Student: The target is dihydrofolate reductase from Bacteria candidate phyla: MTKFSKPIISIIAAIARNDRAIGYQNRLLWDIPADMQNFKNITKGHPVIMGQKTYESIGKPLPDRLNIIVTRDKDLQIDSCTIANSVEESINLANASIRQAQDREIFFIGGGQIYQQAIKFADRLYLTLVDGEYNADTYFPDYSEFKKVISSEVAKDNGYTLEYVIVEK

The starting minibinder is: MSVFEKLRALQNKFLFEIFATDLTPDQIERAFREKMAELGEIVAASDDTSEEARALAREVAEKLREFYEEAVRLWYESQ

Predicted starting complex, target first:
Amino acid sequence: MTKFSKPIISIIAAIARNDRAIGYQNRLLWDIPADMQNFKNITKGHPVIMGQKTYESIGKPLPDRLNIIVTRDKDLQIDSCTIANSVEESINLANASIRQAQDREIFFIGGGQIYQQAIKFADRLYLTLVDGEYNADTYFPDYSEFKKVISSEVAKDNGYTLEYVIVEK
Amino acid sequence: MSVFEKLRALQNKFLFEIFATDLTPDQIERAFREKMAELGEIVAASDDTSEEARALAREVAEKLREFYEEAVRLWYESQ
Repeated sequence: MTKFSKPIISIIAAIARNDRAIGYQNRLLWDIPADMQNFKNITKGHPVIMGQKTYESIGKPLPDRLNIIVTRDKDLQIDSCTIANSVEESINLANASIRQAQDREIFFIGGGQIYQQAIKFADRLYLTLVDGEYNADTYFPDYSEFKKVISSEVAKDNGYTLEYVIVEK
Repeated sequence: MSVFEKLRALQNKFLFEIFATDLTPDQIERAFREKMAELGEIVAASDDTSEEARALAREVAEKLREFYEEAVRLWYESQ
């Protein structure tokens, strides 16, 4: 008899609606306060998994969340963070940390290489779809397999038109 | 990193700090003052005196102030 729900592996990202653009020269394309608050509200209290470059762009560990940094640098140590040397290891570390939790959800938060590697493991995507055309060199992977729309909400903030969607396979 | 990359990184770090965390107005103000000081240090240390670099520094300063004001407003609205 299982005491706890099956863990949910989730990805959260802001992407351009029409071409899945996410970044340019290792930087996010958007500075949207409401989207960042949405990110906080969804991920707070859960493990967050990110690449080293994404950690460097955030600049410090996100509070109230287990921060797992994926890197091939076997010697990397970052105070207040957990280091994983593969996406698969990061999932194992995150799952171990929530073994006793009632809400067993873990989040991949970027960047592009992490999204590409993580999507085959993902059960759920939290996407902010941003309208407009953007120059980009980094893209979110094809997510056409995620056809079940759990929720959708249209918003405007900071001059952008957005849709917050949750989709599953 | 170029002065442009440093300025954009500063802006991004501030966005995460004040909107992806739970801060009080006093903490938001301290974060803002620290980022404005860091902006000044980035400009002062840079060899790039181009108008493009100066324009970006002004743009980033305006964005930091806009983010600061929005974060404080949202905090009071949530009370």

Tutor: Every structure and outcome here comes from a prediction model, with no experimental check.

Student: What does E5W+F19V+A20K+K63Y do?

Tutor: The modelled interface deteriorates sharply, and the binder cannot be placed reliably. Binder E5 has no lasting contact to lose, but F19 originally covers target P33, M36 and Q37, A20 nestles against target M36 and F39, and K63 pairs with target D31. Shrinking F19 or burying a lysine could each hurt, though no substitution can be singled out.

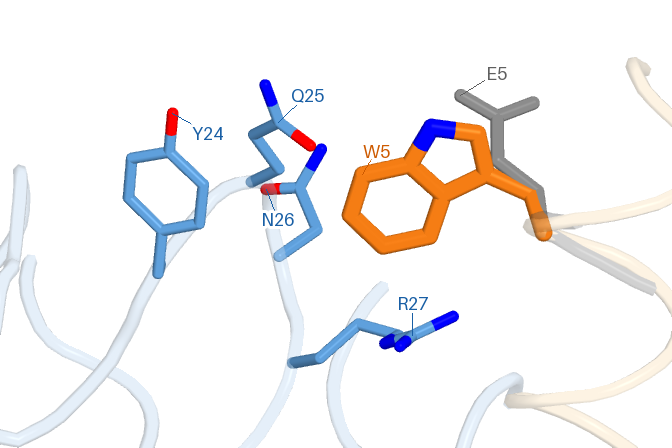
E5W overlaid on the parent's pose near target Y24 to R27, with the old side chain gray, the new one orange and target residues blue. In every panel, a dashed line is a polar contact in that particular model; the text follows the consensus of the predictions, so the two can differ.

Student: And K63F alone?

Tutor: It is predicted to be very harmful, again leaving the pose uncertain. Phenylalanine cannot replace the salt bridge to target D31, and a greasy ring may sit poorly beside that acid.

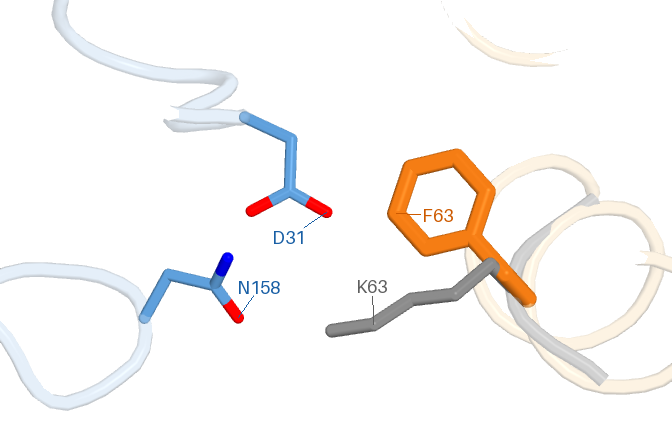
K63F overlaid on the parent's pose, with target D31 and N158.

Student: How does D22Y fare?

Tutor: Computed binding goes down steeply. In the binder's loop, D22 forms salt bridges with target K40 and K44, despite the like charge of target D64 nearby. Tyrosine touches all of these and target P63, and hydrogen bonds appear elsewhere, but the charge pairing is gone, which probably matters more.

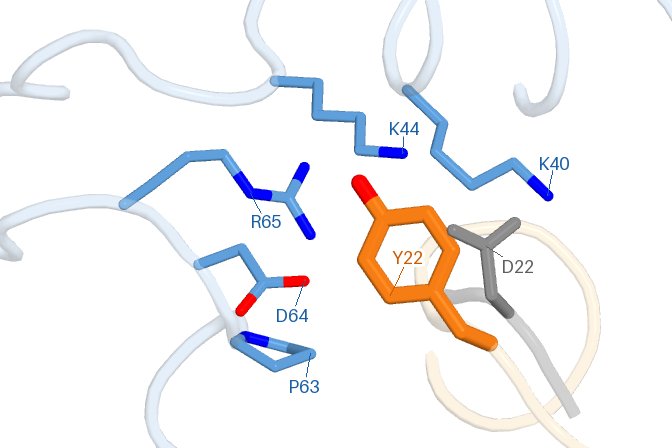
D22Y with target K40, K44, P63, D64 and R65.

Student: What about Q11K+N12T+K13L+F19Y, along the first helix?

Tutor: The modelled interface deteriorates badly. Binder K11 gains a salt bridge with target D31, while binder K63 loses its own. T12 gives up the hydrogen bond to target S57's backbone, L13 shifts from target G59 to I58, and Y19 keeps the old ring's partners. Binder A20 also loses target M36. The blame cannot be divided among these substitutions.

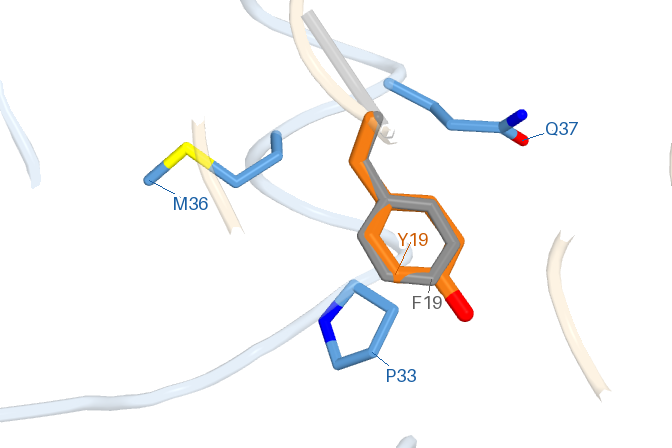
F19Y with target P33, M36 and Q37.

Student: And N12Q?

Tutor: The modelled interface improves, and this candidate becomes the parent sequence. Where asparagine bonds to target S57's backbone, the longer glutamine bonds to that of target L28 and lies against R27 and L28. The extra reach seems to help. Binder K13 also gains contact with target S57. Binder K63 loses its salt bridge, so that loss alone may not explain K63F.

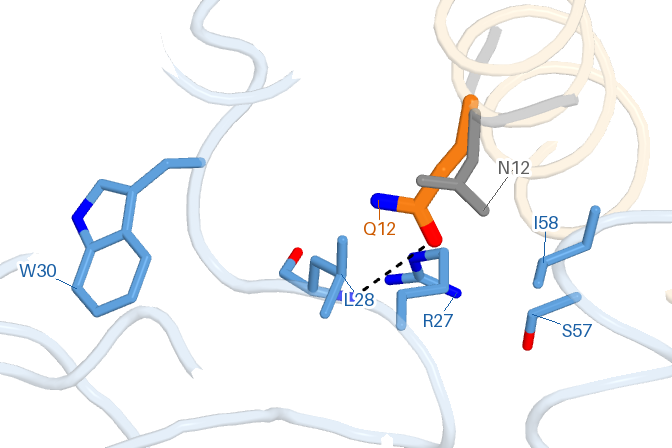
N12Q with target R27, L28, W30, S57 and I58.

Student: What happens with Q11F?

Tutor: Computed binding goes down a long way. In this parent, binder Q11 donates a hydrogen bond to target D31, whereas phenylalanine only grazes it. Binder Q12 loses its packing with target L28, and binder L15 and E70 lose target P33, suggesting a disturbance that spreads.

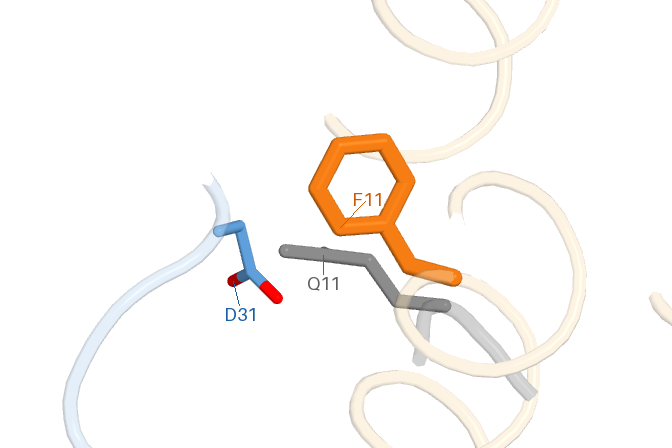
Q11F beside target D31.

Student: How about R8I+Q11R+Q12N+F67L?

Tutor: The combination is predicted to be very harmful. Binder I8 still meets target R27, but R11 loses the hydrogen bond to target D31, and N12 no longer reaches target L28. In the third helix, F67 rests on target D31 and P33, while the smaller leucine just brushes P33. Binder K63 regains its salt bridge, apparently too little to offset these losses.

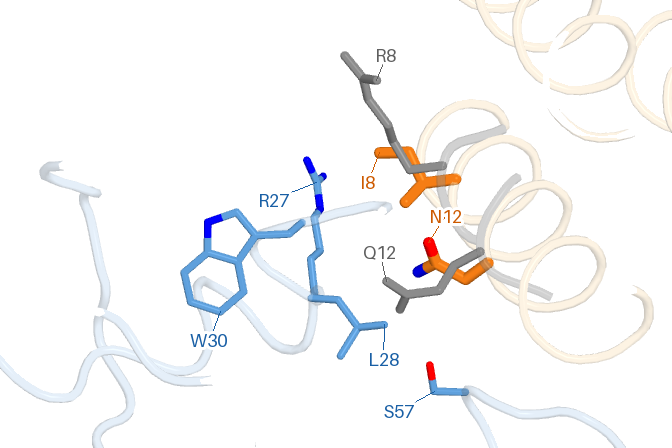
Q12N+R8I with target R27, L28, W30 and S57.

Student: And R8H+Q11F+F67Y+L74E?

Tutor: The modelled interface deteriorates greatly. Binder H8, Y67 and E74 gain hydrogen bonds to target R27, N158 and Q37, respectively. But position 11 loses its bond to target D31, and the same packing with target L28 and P33 disappears as with Q11F alone, making that substitution the likeliest cause.

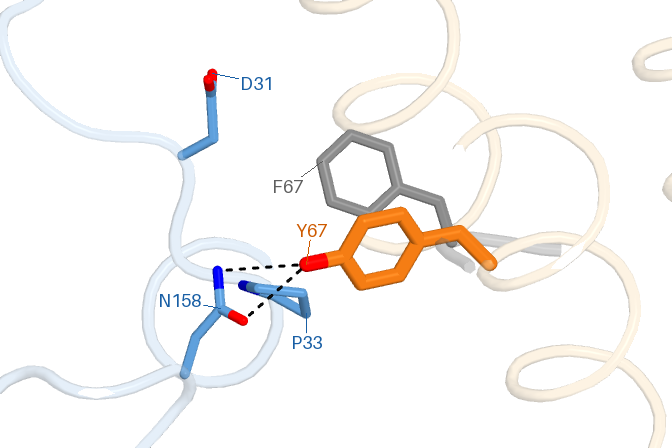
F67Y with target D31, P33 and N158.

Student: What does E17D do?

Tutor: It is predicted to be harmless, without a gain, so the parent sequence stays. The shorter acid keeps the salt bridge with target K60, whose flexible side chain can presumably meet either length.

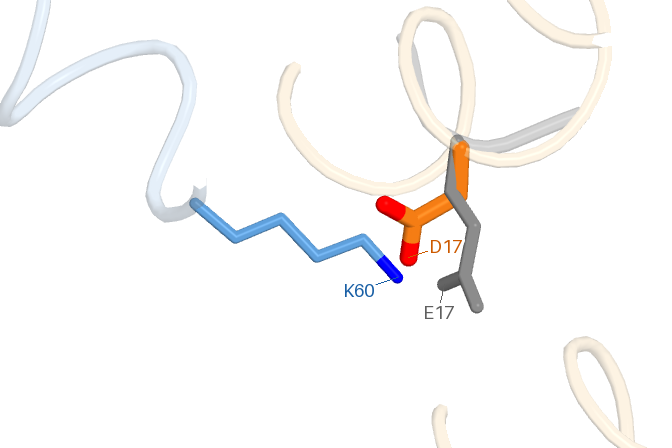
E17D beside target K60.

Student: And F16H?

Tutor: Computed binding goes down drastically, with no dependable placement of the binder. Binder F16 sits among target L28, M36 and I58, all hydrophobic. A smaller, polar ring probably fills that space poorly and is costly to take out of water.

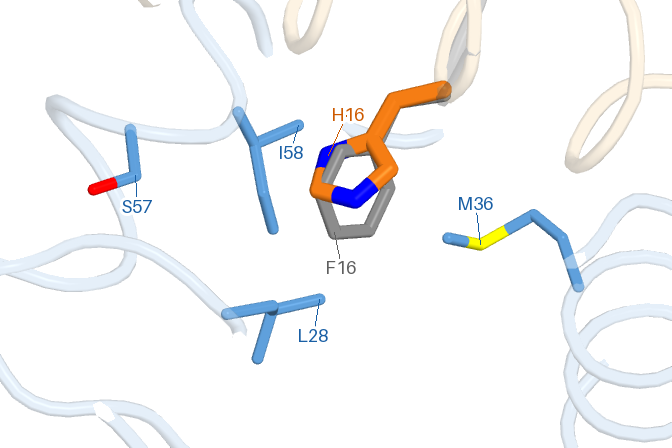
F16H overlaid on the parent's pose, with target L28, M36, S57 and I58.

Student: What comes of R8H+L15F+E70R+L74D?

Tutor: The modelled interface improves, and all four are carried into the new parent sequence. Binder H8 adds a hydrogen bond to target R27 and removes a positive charge beside it. F15 keeps leucine's contacts with target D31, P33 and M36 and extends to I32. R70 stays against target P33 and turns a like-charge encounter with target D157 into a salt bridge. D74 hydrogen bonds to target Q37, which leucine hardly reaches. Some packing by binder Q12, K13 and F67 is lost, and the credit belongs to the set as a whole.

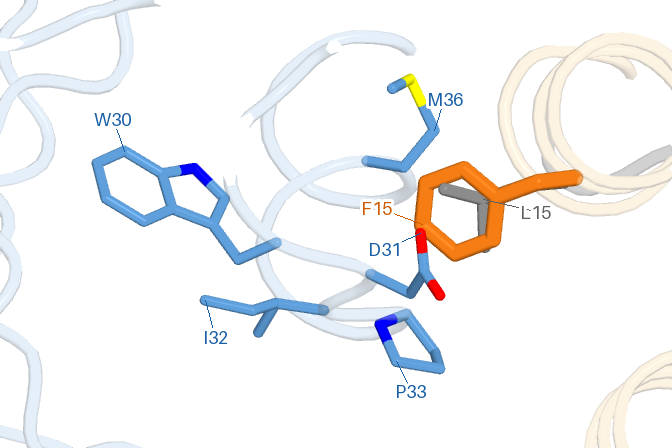
L15F with target W30, D31, I32, P33 and M36.

Student: How does A55R fare?

Tutor: Computed binding is about unchanged, and the substitution is not kept. Neither side chain at this spot in the third helix makes lasting contact with the target.

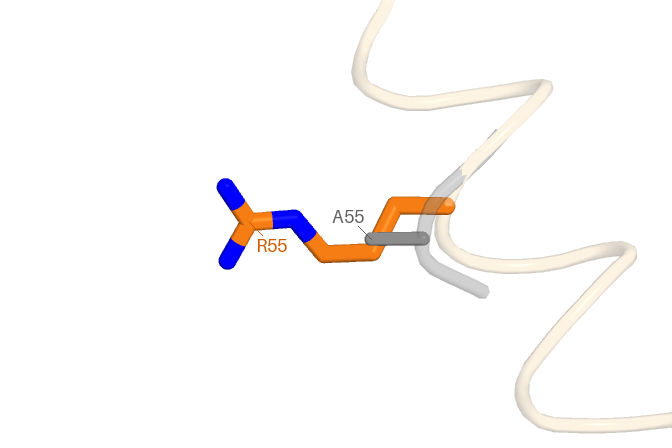
A55R, with no target residue close enough to draw.

Student: And E66K?

Tutor: It is predicted to be harmless but no better, so the parent stays. Binder position 66 has no consistent partner on the target before or after, which may be why reversing its charge matters so little.

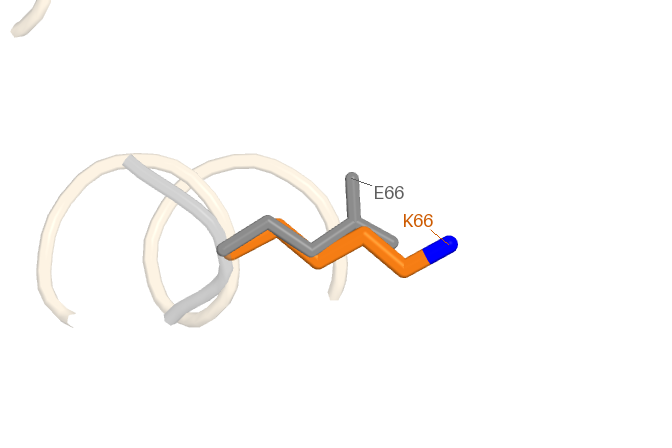
E66K, with no target residue near enough to show.

Student: What about F67Y alone?

Tutor: The modelled interface holds roughly steady, and the parent is retained. Tyrosine still leans on target D31 and adds a hydrogen bond to it. Binder K63 regains its salt bridge there, but binder Q11 loses its hydrogen bond, so D31 seems simply to trade partners.

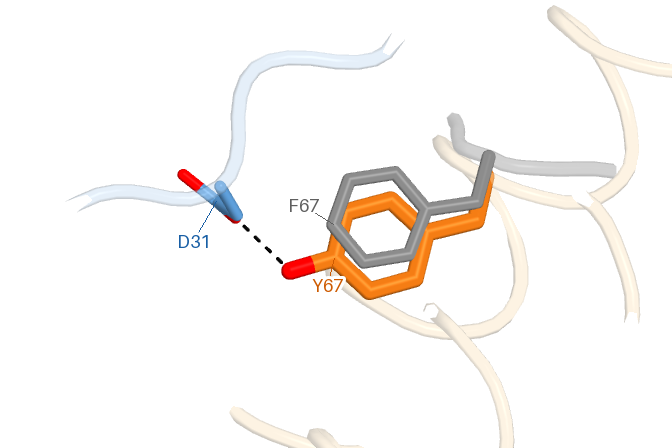
F67Y beside target D31.

Student: And F16Y+E17K+A20I+D74E?

Tutor: Computed binding goes down heavily. Binder Y16 keeps its hydrophobic neighbours and adds target S57, but K17 loses the salt bridge to target K60, now a like charge. The bulkier I20 reaches target L62 yet loses the backbone hydrogen bond to target R65, and E74 lets go of target Q37. Binder K13 and F19 also shed contacts. Any of the four could contribute.

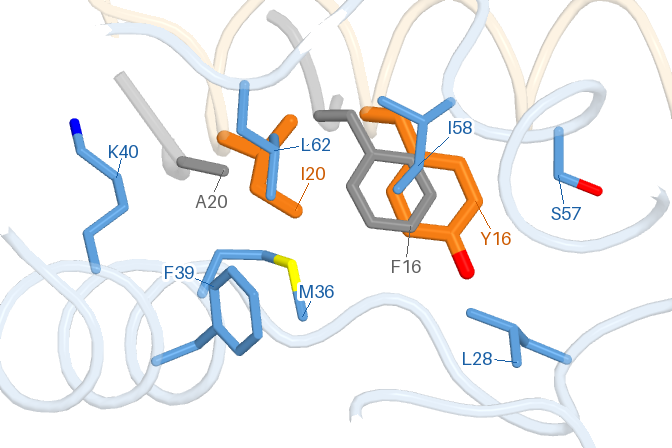
A20I+F16Y with target L28, M36, F39, K40, S57, I58 and L62.

Student: Which design is best overall?

Tutor: The one carrying N12Q and R8H+L15F+E70R+L74D. Its predicted interface is confident and far better than the starting one.

Its sequence is: MSVFEKLHALQQKFFFEIFATDLTPDQIERAFREKMAELGEIVAASDDTSEEARALAREVAEKLREFYERAVRDWYESQ

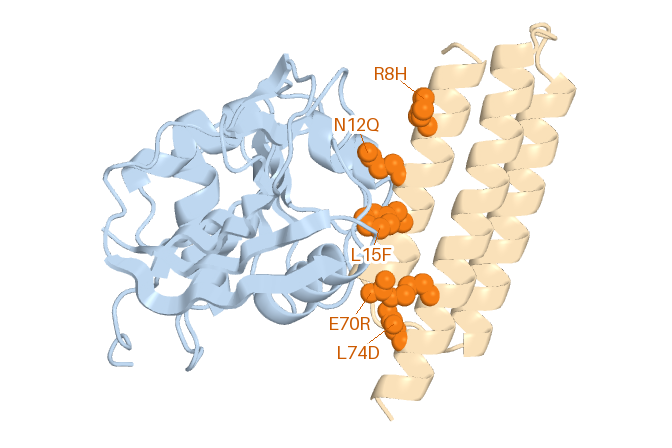
The final complex, with the target pale blue, the binder pale orange and side chains that differ from the start as orange spheres.

Student: So what does this target want from a binder?

Tutor: The predictions favor a hydrophobic face on the first helix: phenylalanines at binder 15, 16 and 19 over target L28, I32, P33, M36 and I58, with a small alanine at 20 beside target F39. The evidence is most direct for F16, since the others change only in groups.

Around that face, they favor glutamine at binder 11 for target D31 and at 12 for target L28's backbone, either acid at 17 for target K60, and aspartate at 22 for target K40 and K44. Binder 67 accepts phenylalanine or tyrosine. Binder H8, R70 and D74 suit target R27, D157 and Q37, though their support comes as a set with F15. Binder 55 and 66 tolerate the charged substitutions tried.

The predictions argue against histidine at binder 16, and against aromatic rings replacing the polar side chains at 11, 22 and 63. New contacts often fail to pay off when existing packing or charge pairs are lost along the way.